Engineer: Which surface of the target does the binder cover?

Analyst: A mostly helical patch, with a hydrophobic middle and charged edges, on a helix-turn-helix domain protein from an unclassified Syntrophorhabdus. All structures and binding outcomes here are computed, not measured.

Engineer: The target is: MKEVKIDYKRIPNCLRKCRKIAGYSQKQVALLLGIENAGMISRWENGSCFPSPVNIFRLAAVYHTMADALYIDLLRAVRREIQARRNQLEARRELVPE

The starting 90-residue minibinder is: MDKEEIRRLIEESERELAKHSDKFGKNRRLSRLVTIMIEVLFEFGNEEARNAQAAYYALLSDDDLNDEQTIRIFRSILRELIRLLKKILQ

In silico complex, binder last:
């Protein structure tokens, strides 16, 4: 089985759903974050780019949710990738098994 | 959180559930209540709260749900959390 790769052309996220649940427009979110260009909210939601780490926490506060909830699918994908790599290193005796 | 604070959290959550349940767009209070209730239940070591948290994450990541389905499931998670909190008060 080949190494698992994550294609970052579109970053998986739950931002749009969290925003819709909270009942905010993209413009309202931009205002709450102090961002002049609401187009950044759209780019984050589409997965075109990452918010800064601080803005991820700000979004979690705006939506009244946990920061990992915003990117839970990405976190799960990364966990699988790291576990596969850990297994490979253990098999090669370059890492002590857990 | 003491018993009186938990009682108030339950009352607030029940009031929010009594509102027009089909309406989407004004659910930021529900998001806050879900998060607080999960945190409280973990403080009391409630294992069933892990199932509620997992359901919440699954709801957020499910691309096949429309808005109405999403809010309906979200409210269902809130009801389960209220049930668990009431058990703590017993």
């Amino acid at each position: 089985m080949k190494e698992v790769k994550i294609d970052y052309k579109r970053i998986p996220n739950c931002l749009r759903k969290c925003r819709k649940i909270a009942g905010y427009s993209q413009k309202q979110v931009a205002l709450l974050l102090g961002i002049e260009n609401a187009g950044m909210i759209s780019r984050w939601e589409n997965g075109s780019c990452f918010p800064s780490p601080v803005n991820i926490f700000r979004l979690a506060a705006v939506y009244h949710t946990m920061a990992d909830a915003l990117y839970i699918d990405l976190l799960r994908a990364v966990r699988r990738e790291i576990q596969a790599r850990r297994n490979q290193l253990e098999a090669r005796r370059e890492l002590v098994p857990e | 959180m003491d018993k009186e604070e938990i009682r108030r959290l339950i009352e607030e959550s029940e009031r929010e559930l009594a509102k027009h349940s089909d309406k989407f767009g004004k659910n930021r209070r529900l998001s806050r209540l879900v998060t607080i209730m999960i945190e409280v239940l973990f403080e009391f070591g409630n294992e069933e709260a892990r199932n509620a948290q997992a359901a919440y994450y699954a709801l957020l990541s499910d691309d096949d749900l429309n808005d109405e389905q999403t809010i309906r499931i979200f409210r269902s998670i809130l009801r389960e959390l209220i049930r668990l909190l009431k058990k703590i008060l017993q």

Swapped residues are always the binder's, and the partners they touch are the target's. We begin with Asn27 to Ala, Ser61 to Arg and Asp63 to Pro. Asn27 grazes Ile21 and Ala22, Ser61 grazes Cys14, Ile72 and Asp73, and Asp63 has no steady partner. Is predicted binding worse?

Analyst: No, far better, and this becomes the current lead. Arg61 packs against Ile72 and Arg76 and forms a salt bridge with Asp73. That reach probably helps despite Arg76's like charge, though the swaps aren't tested separately.

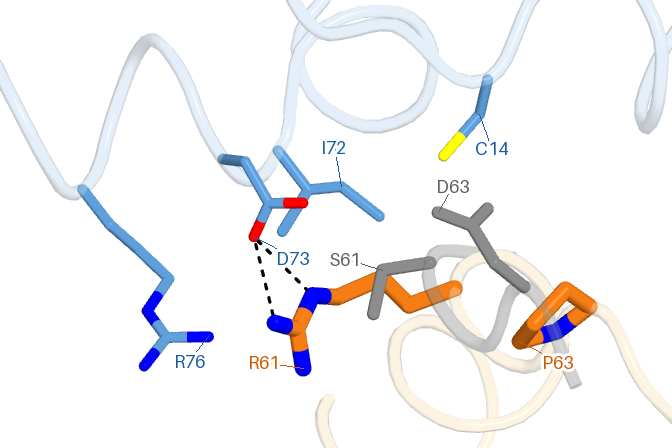
Ser61 to Arg and Asp63 to Pro with Cys14, Ile72, Asp73 and Arg76; old side chains are gray, new ones orange and target residues blue. Each close-up shows one of several predicted models, with close polar atoms joined by dashes; only those that persist from model to model count as bonds in the text.

Engineer: Glu39 to Leu, Tyr57 to Glu, Leu59 to Tyr. Glu39 brushes Met66, Tyr57 rests on Ala69 and Ile72, and Leu59's backbone hydrogen-bonds to Lys17. A stronger or weaker candidate?

Analyst: Much weaker, it seems, with no reliable placement. Charge may suit Tyr57's hydrophobic spot poorly.

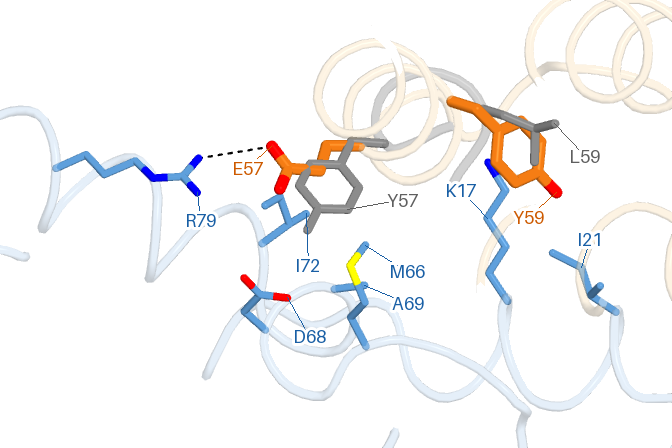
Tyr57 to Glu and Leu59 to Tyr with Lys17, Ala69 and Ile72.

Engineer: Gln53 to Met, Leu59 to Asp, Phe74 to Met. Gln53 skims Met66, Leu59 bonds to Lys17, and Phe74 leans on Ile21. Affinity-enhancing or reducing?

Analyst: Expected to be sharply reducing. The pose is uncertain, so contacts can't explain it.

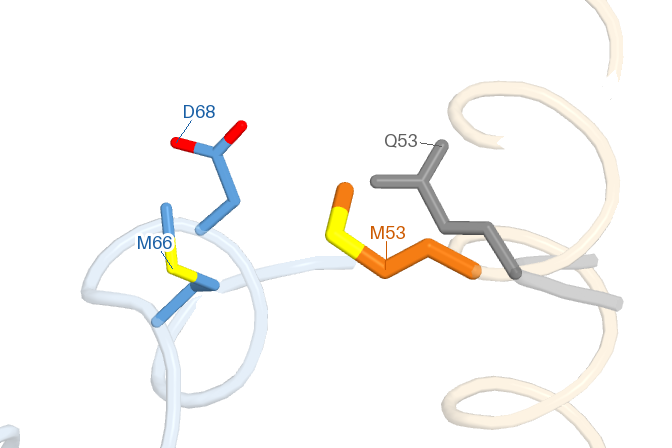
Gln53 to Met with Met66 and Asp68.

Engineer: Arg32 to Asn, Tyr57 to Glu, Asp62 to Ala. Arg32 lies against His64, Tyr57 against Ala69 and Ile72, and Asp62's backbone bonds to Lys17. Does complementarity improve?

Analyst: No, predicted binding worsens greatly. The His64 and Lys17 contacts survive. Glu57 pairs with Arg76 but leaves Ala69, suggesting that a salt bridge can't replace the ring's packing.

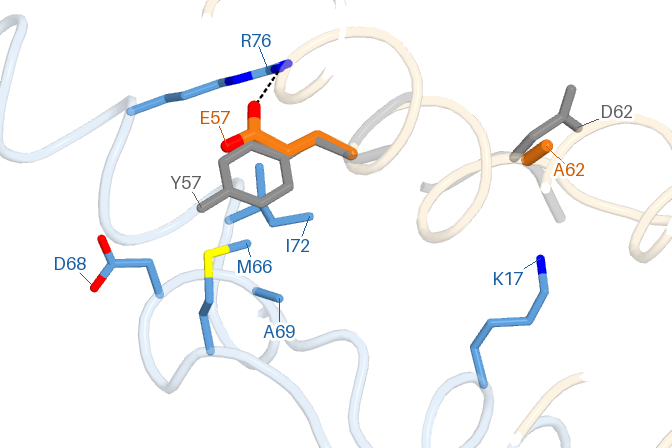
Tyr57 to Glu and Asp62 to Ala with Lys17, Ala69, Ile72 and Arg76.

Engineer: Glu39 to Lys, Tyr56 to Thr, Leu59 to Lys. Tyr56 hydrogen-bonds to Thr65 and covers Met66; the others touch Met66 and Lys17. Worth keeping?

Analyst: No, modelled binding declines steeply, with no trustworthy pose. Threonine may be too short for Tyr56's job.

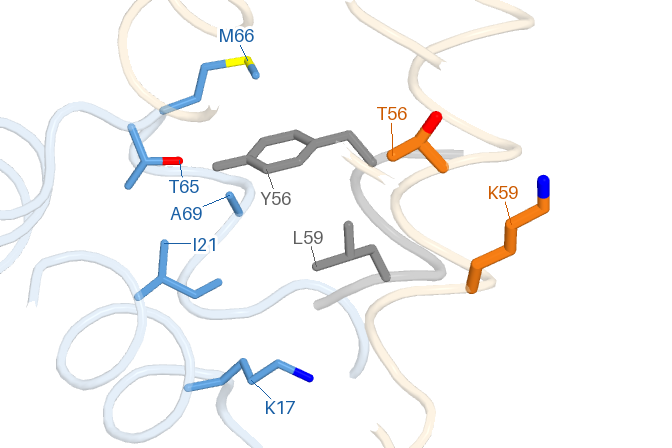
Tyr56 to Thr and Leu59 to Lys, laid onto the earlier pose, with Lys17, Thr65 and Met66.

Engineer: Tyr57 to Phe, Leu60 to Phe, Phe74 to Ala. Leu60 nestles among Cys14, Cys18, Ala69 and Ile72, Tyr57 shares the latter two, and Phe74 meets Ile21. Worse than the current lead?

Analyst: Yes, predicted far worse, without a dependable pose. A ring could crowd Leu60's pocket, while alanine could leave Ile21 exposed.

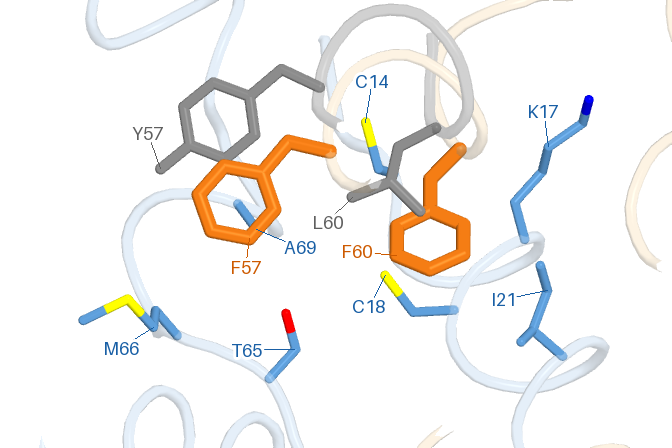
Leu60 to Phe and Tyr57 to Phe with Cys14, Cys18 and Ala69.

Engineer: Arg32 to Glu at His64, plus Tyr57 to Gln and Leu60 to Ile, both at Ala69 and Ile72. Stronger or weaker?

Analyst: Much weaker, it seems, and the docking is unclear. Altering both residues on that hydrophobic patch may be costly.

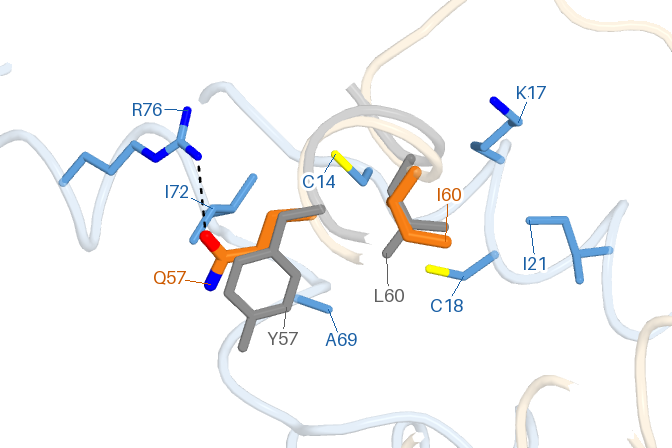
Leu60 to Ile and Tyr57 to Gln with Cys14, Cys18, Ala69 and Ile72.

Engineer: Arg32 to Lys, Tyr57 to Phe, Asp62 to Phe, which touch His64, the Ala69 patch and Lys17 respectively. Enhancing or reducing?

Analyst: Expected to be neither, so the current lead stays. Lys32 still meets His64, Phe62 keeps the backbone bond, and Phe57 covers Met66, Asp68, Ala69 and Ile72. The ring apparently matters more than its hydroxyl.

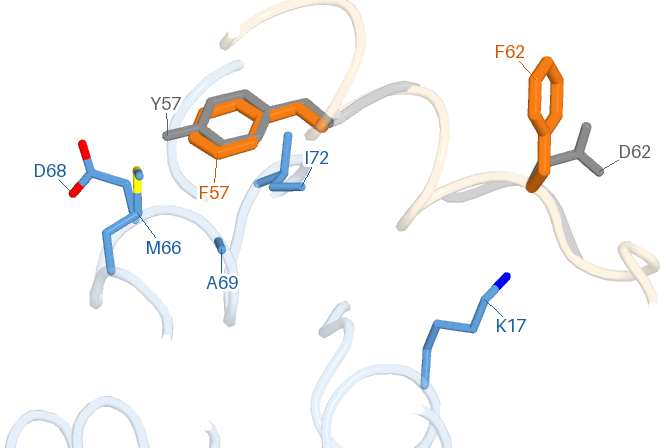
Tyr57 to Phe and Asp62 to Phe with Lys17, Met66, Ala69 and Ile72.

Engineer: Thr35 to Ile, Glu39 to Val, Arg61 to Asn. Thr35 hydrogen-bonds to His64's backbone, Glu39 brushes Met66, and Arg61 pairs with Asp73. A better fit?

Analyst: No, predicted binding worsens greatly, and no pose is convincing. Losing Thr35's hydroxyl or Arg61's charge could be responsible.

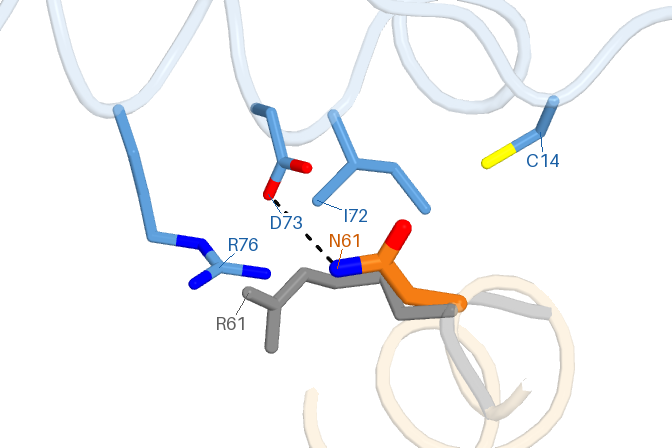
Arg61 to Asn with Ile72, Asp73 and Arg76.

Engineer: Tyr57 to Phe, Arg61 to Thr, Asp62 to Val, now touching Ile72, Asp73 and Lys17 respectively. Worth adopting?

Analyst: No, computed binding falls a long way. Phe57 still packs and Val62 keeps the backbone bond, but Thr61 hardly reaches the target and the binder's Leu60 loses Ile72. Since Phe57 was tolerated earlier, losing arginine is the likeliest cause.

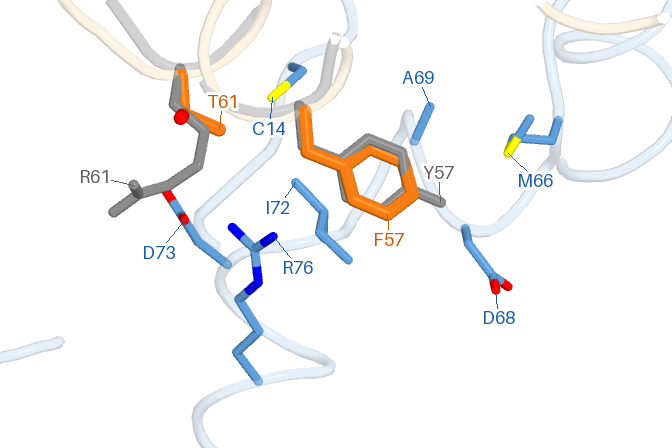
Tyr57 to Phe and Arg61 to Thr with Ala69, Ile72 and Asp73.

Engineer: Arg32 to Leu at His64, Leu59 to Ile at Lys17, and Leu60 to Phe in the cysteine pocket. Is binding worse?

Analyst: Yes, far worse in the prediction, with placement uncertain. Phe60 again may be too bulky.

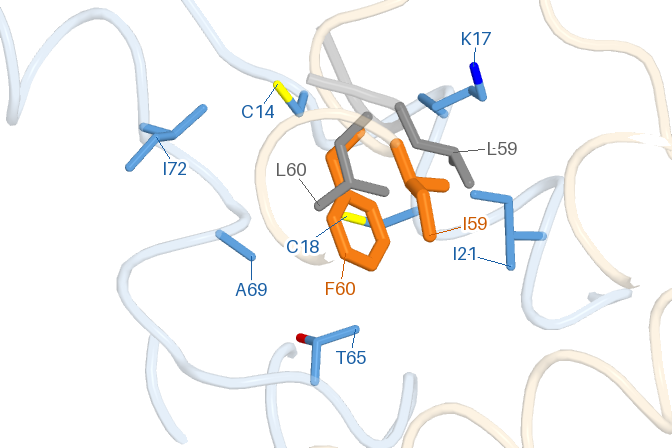
Leu60 to Phe and Leu59 to Ile with Cys14, Lys17 and Cys18.

Engineer: Tyr57 to Asn, Leu59 to Pro, Asp62 to Gln. Tyr57 covers Ala69 and Ile72; the others bond to Lys17. Stronger or weaker?

Analyst: Much weaker, it seems, with no settled pose. The ring is gone, and proline may distort the helix.

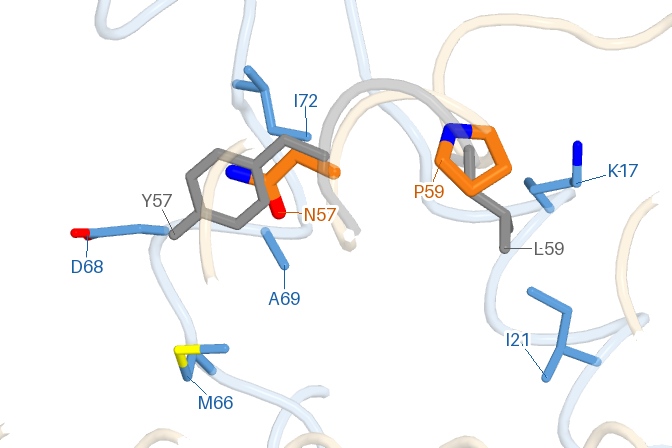
Tyr57 to Asn and Leu59 to Pro, laid onto the earlier pose, with Lys17, Ala69 and Ile72.

Engineer: Arg32 to Met, Leu59 to Ser, Leu65 to Phe. Arg32 meets His64, Leu59 bonds to Lys17, and Leu65 grazes it. Enhancing or reducing?

Analyst: Expected to be strongly reducing. Those contacts persist, but the binder's Thr35 loses its bond to His64 and its Ile38 leaves Met66, perhaps because their helix shifts.

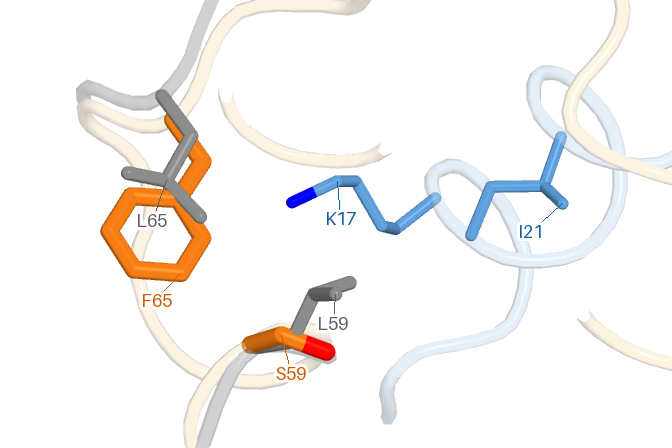
Leu59 to Ser and Leu65 to Phe with Lys17 and Ile21.

Engineer: Ala27 to Glu, Ser31 to Asp, Phe74 to Tyr. The first two skim Ile21, Ser31 also His64, and Phe74 presses on Ile21. Does complementarity improve?

Analyst: No, modelled binding worsens greatly, leaving no credible pose. Hydrophobic Ile21 probably dislikes such polar company.

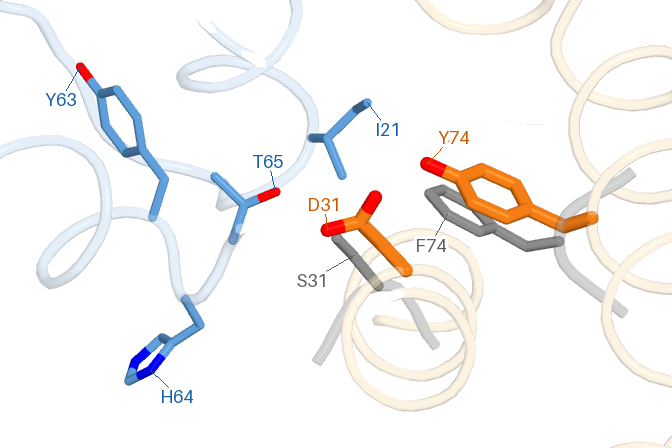
Ser31 to Asp and Phe74 to Tyr with Ile21 and His64.

Engineer: Arg32 to Tyr, Gln53 to Ile, Leu65 to Tyr. Arg32 rests on His64, while the others lightly touch Met66 and Lys17. Worth keeping?

Analyst: No, predicted binding declines sharply. The pose is too doubtful to show why.

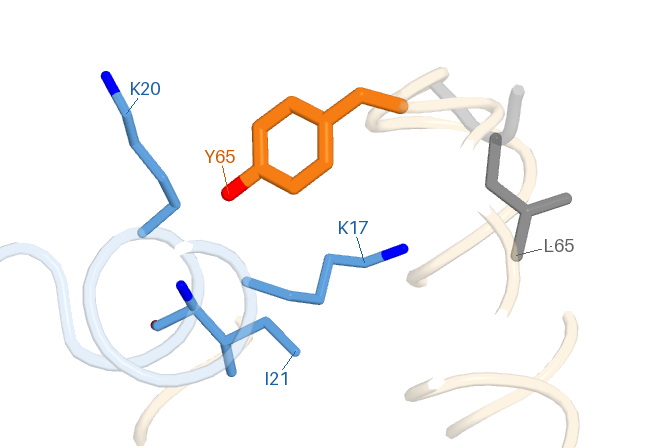
Leu65 to Tyr, laid onto the earlier pose, with Lys17, Lys20 and Ile21.

Engineer: Ser31 to Ala, Gln53 to Lys, Ala55 to Arg. Ser31 skims Ile21 and His64, Gln53 skims Met66, and Ala55 has no steady partner. Worse than the current lead?

Analyst: No, it's predicted better and takes over. Lys53 forms a salt bridge with Asp68, and the binder's Tyr57 hydrogen-bonds there too. Ala31 and Arg55 add no contacts, so charge pairing is the plausible reason.

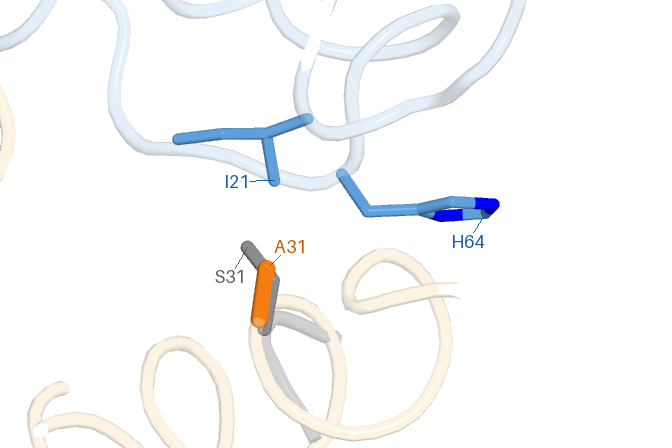
Ser31 to Ala with Ile21 and His64.

Engineer: Glu39 to Ala, Arg61 to Met, Asp62 to Asn, currently brushing Met66, pairing with Asp73 and bonding to Lys17. Stronger or weaker?

Analyst: Much weaker, it seems. Met61 still packs on Ile72 and Arg76 but cannot pair with Asp73, suggesting length alone is insufficient. The binder's Ala39 and Ile38 also lose Met66.

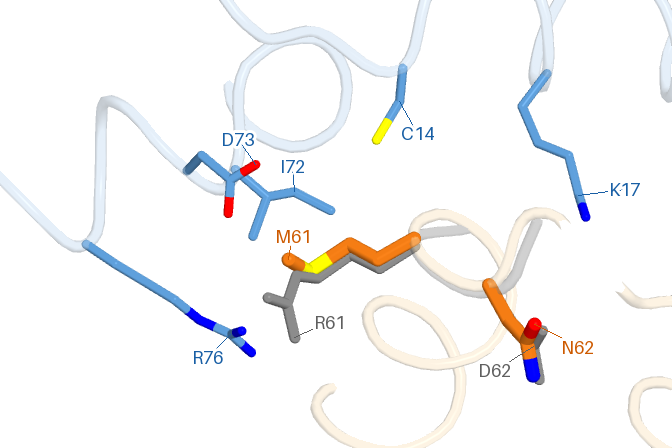
Arg61 to Met and Asp62 to Asn with Lys17, Ile72, Asp73 and Arg76.

Engineer: Arg50 to Glu, Thr70 to Asp, Gln90 to Ala. Only Thr70 touches the target, faintly at Ile21. Enhancing or reducing?

Analyst: Expected to be enhancing, so it becomes the current lead. The binder's Asp70 pairs with Lys17 and its Asp67 with Lys20, although its Asp62 lets go of Lys17. Acids likely suit this positive edge.

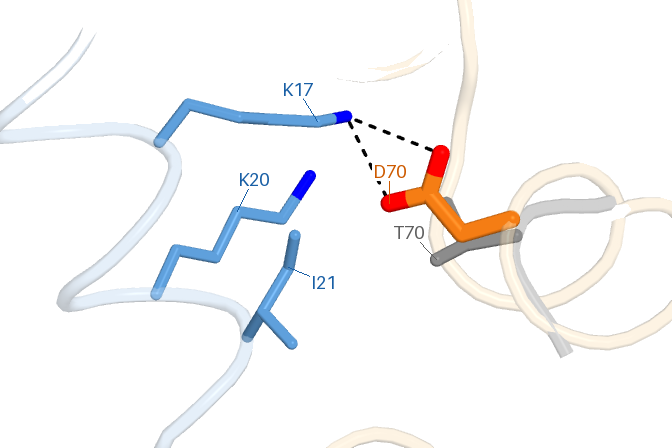
Thr70 to Asp with Lys17, Lys20 and Ile21.

Engineer: Ile38 to Leu, Leu60 to Ile, Leu89 to Val. Ile38 packs on Met66, Leu60 fills its pocket, and Leu89 has no steady partner. A better fit?

Analyst: No, predicted binding worsens. Leu38 only grazes Met66, Ile60 loses Ile72, and the salt bridges to Asp68 and Lys20 vanish despite new backbone bonds to Lys17. Side-chain branching seems to matter.

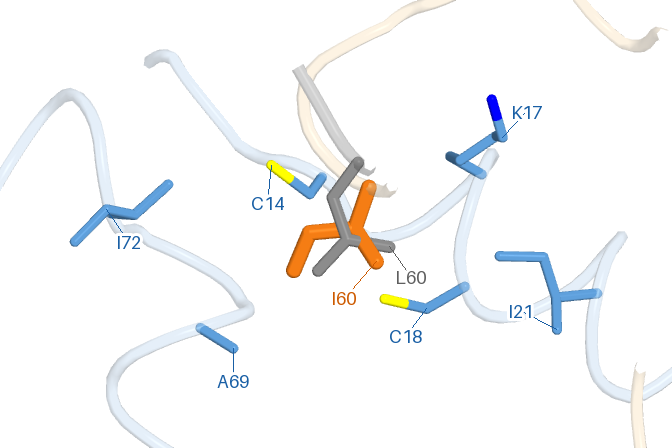
Leu60 to Ile with Cys14, Cys18, Ala69 and Ile72.

Engineer: Which design is best overall?

Analyst: The one carrying all the swaps from the steps that introduced Arg61, Lys53 and Asp70, predicted to bind far better than the start: MDKEEIRRLIEESERELAKHSDKFGKARRLARLVTIMIEVLFEFGNEEAENAKARYYALLRDPDLNDEQDIRIFRSILRELIRLLKKILA

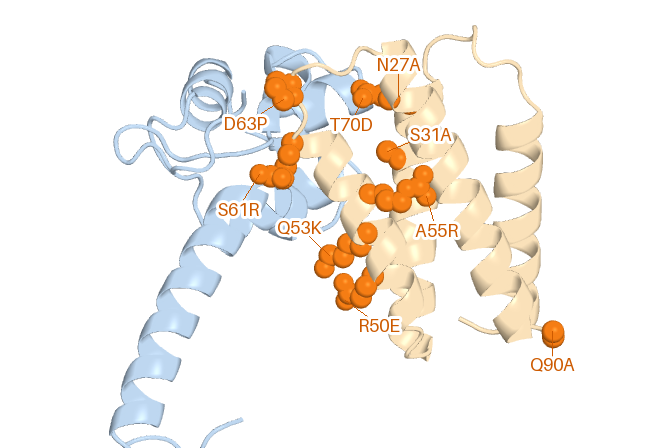
The whole final complex, with the target pale blue, the binder pale orange and side chains that differ from the start as orange spheres.

Engineer: What does this target want from a binder?

Analyst: The predictions favor a close-fitting hydrophobic center: binder Leu60 by the target's Cys14 and Cys18, an aromatic ring at 57 over Ala69 and Ile72, Tyr56 and Ile38 on Met66, and Phe74 on Ile21. Binder Arg28 and Thr35 add hydrogen bonds to the target's Tyr24 and His64.

Around that, they favor opposite charges: binder Arg61 for Asp73, Lys53 for Asp68, and aspartates at 70 and 67 for Lys17 and Lys20. They disfavor losing the ring at 57 or the charge at 61, replacing Leu59 or Leu60, and putting acids at 27 and 31 beside Ile21, though every such swap came with others, so individual blame remains an inference.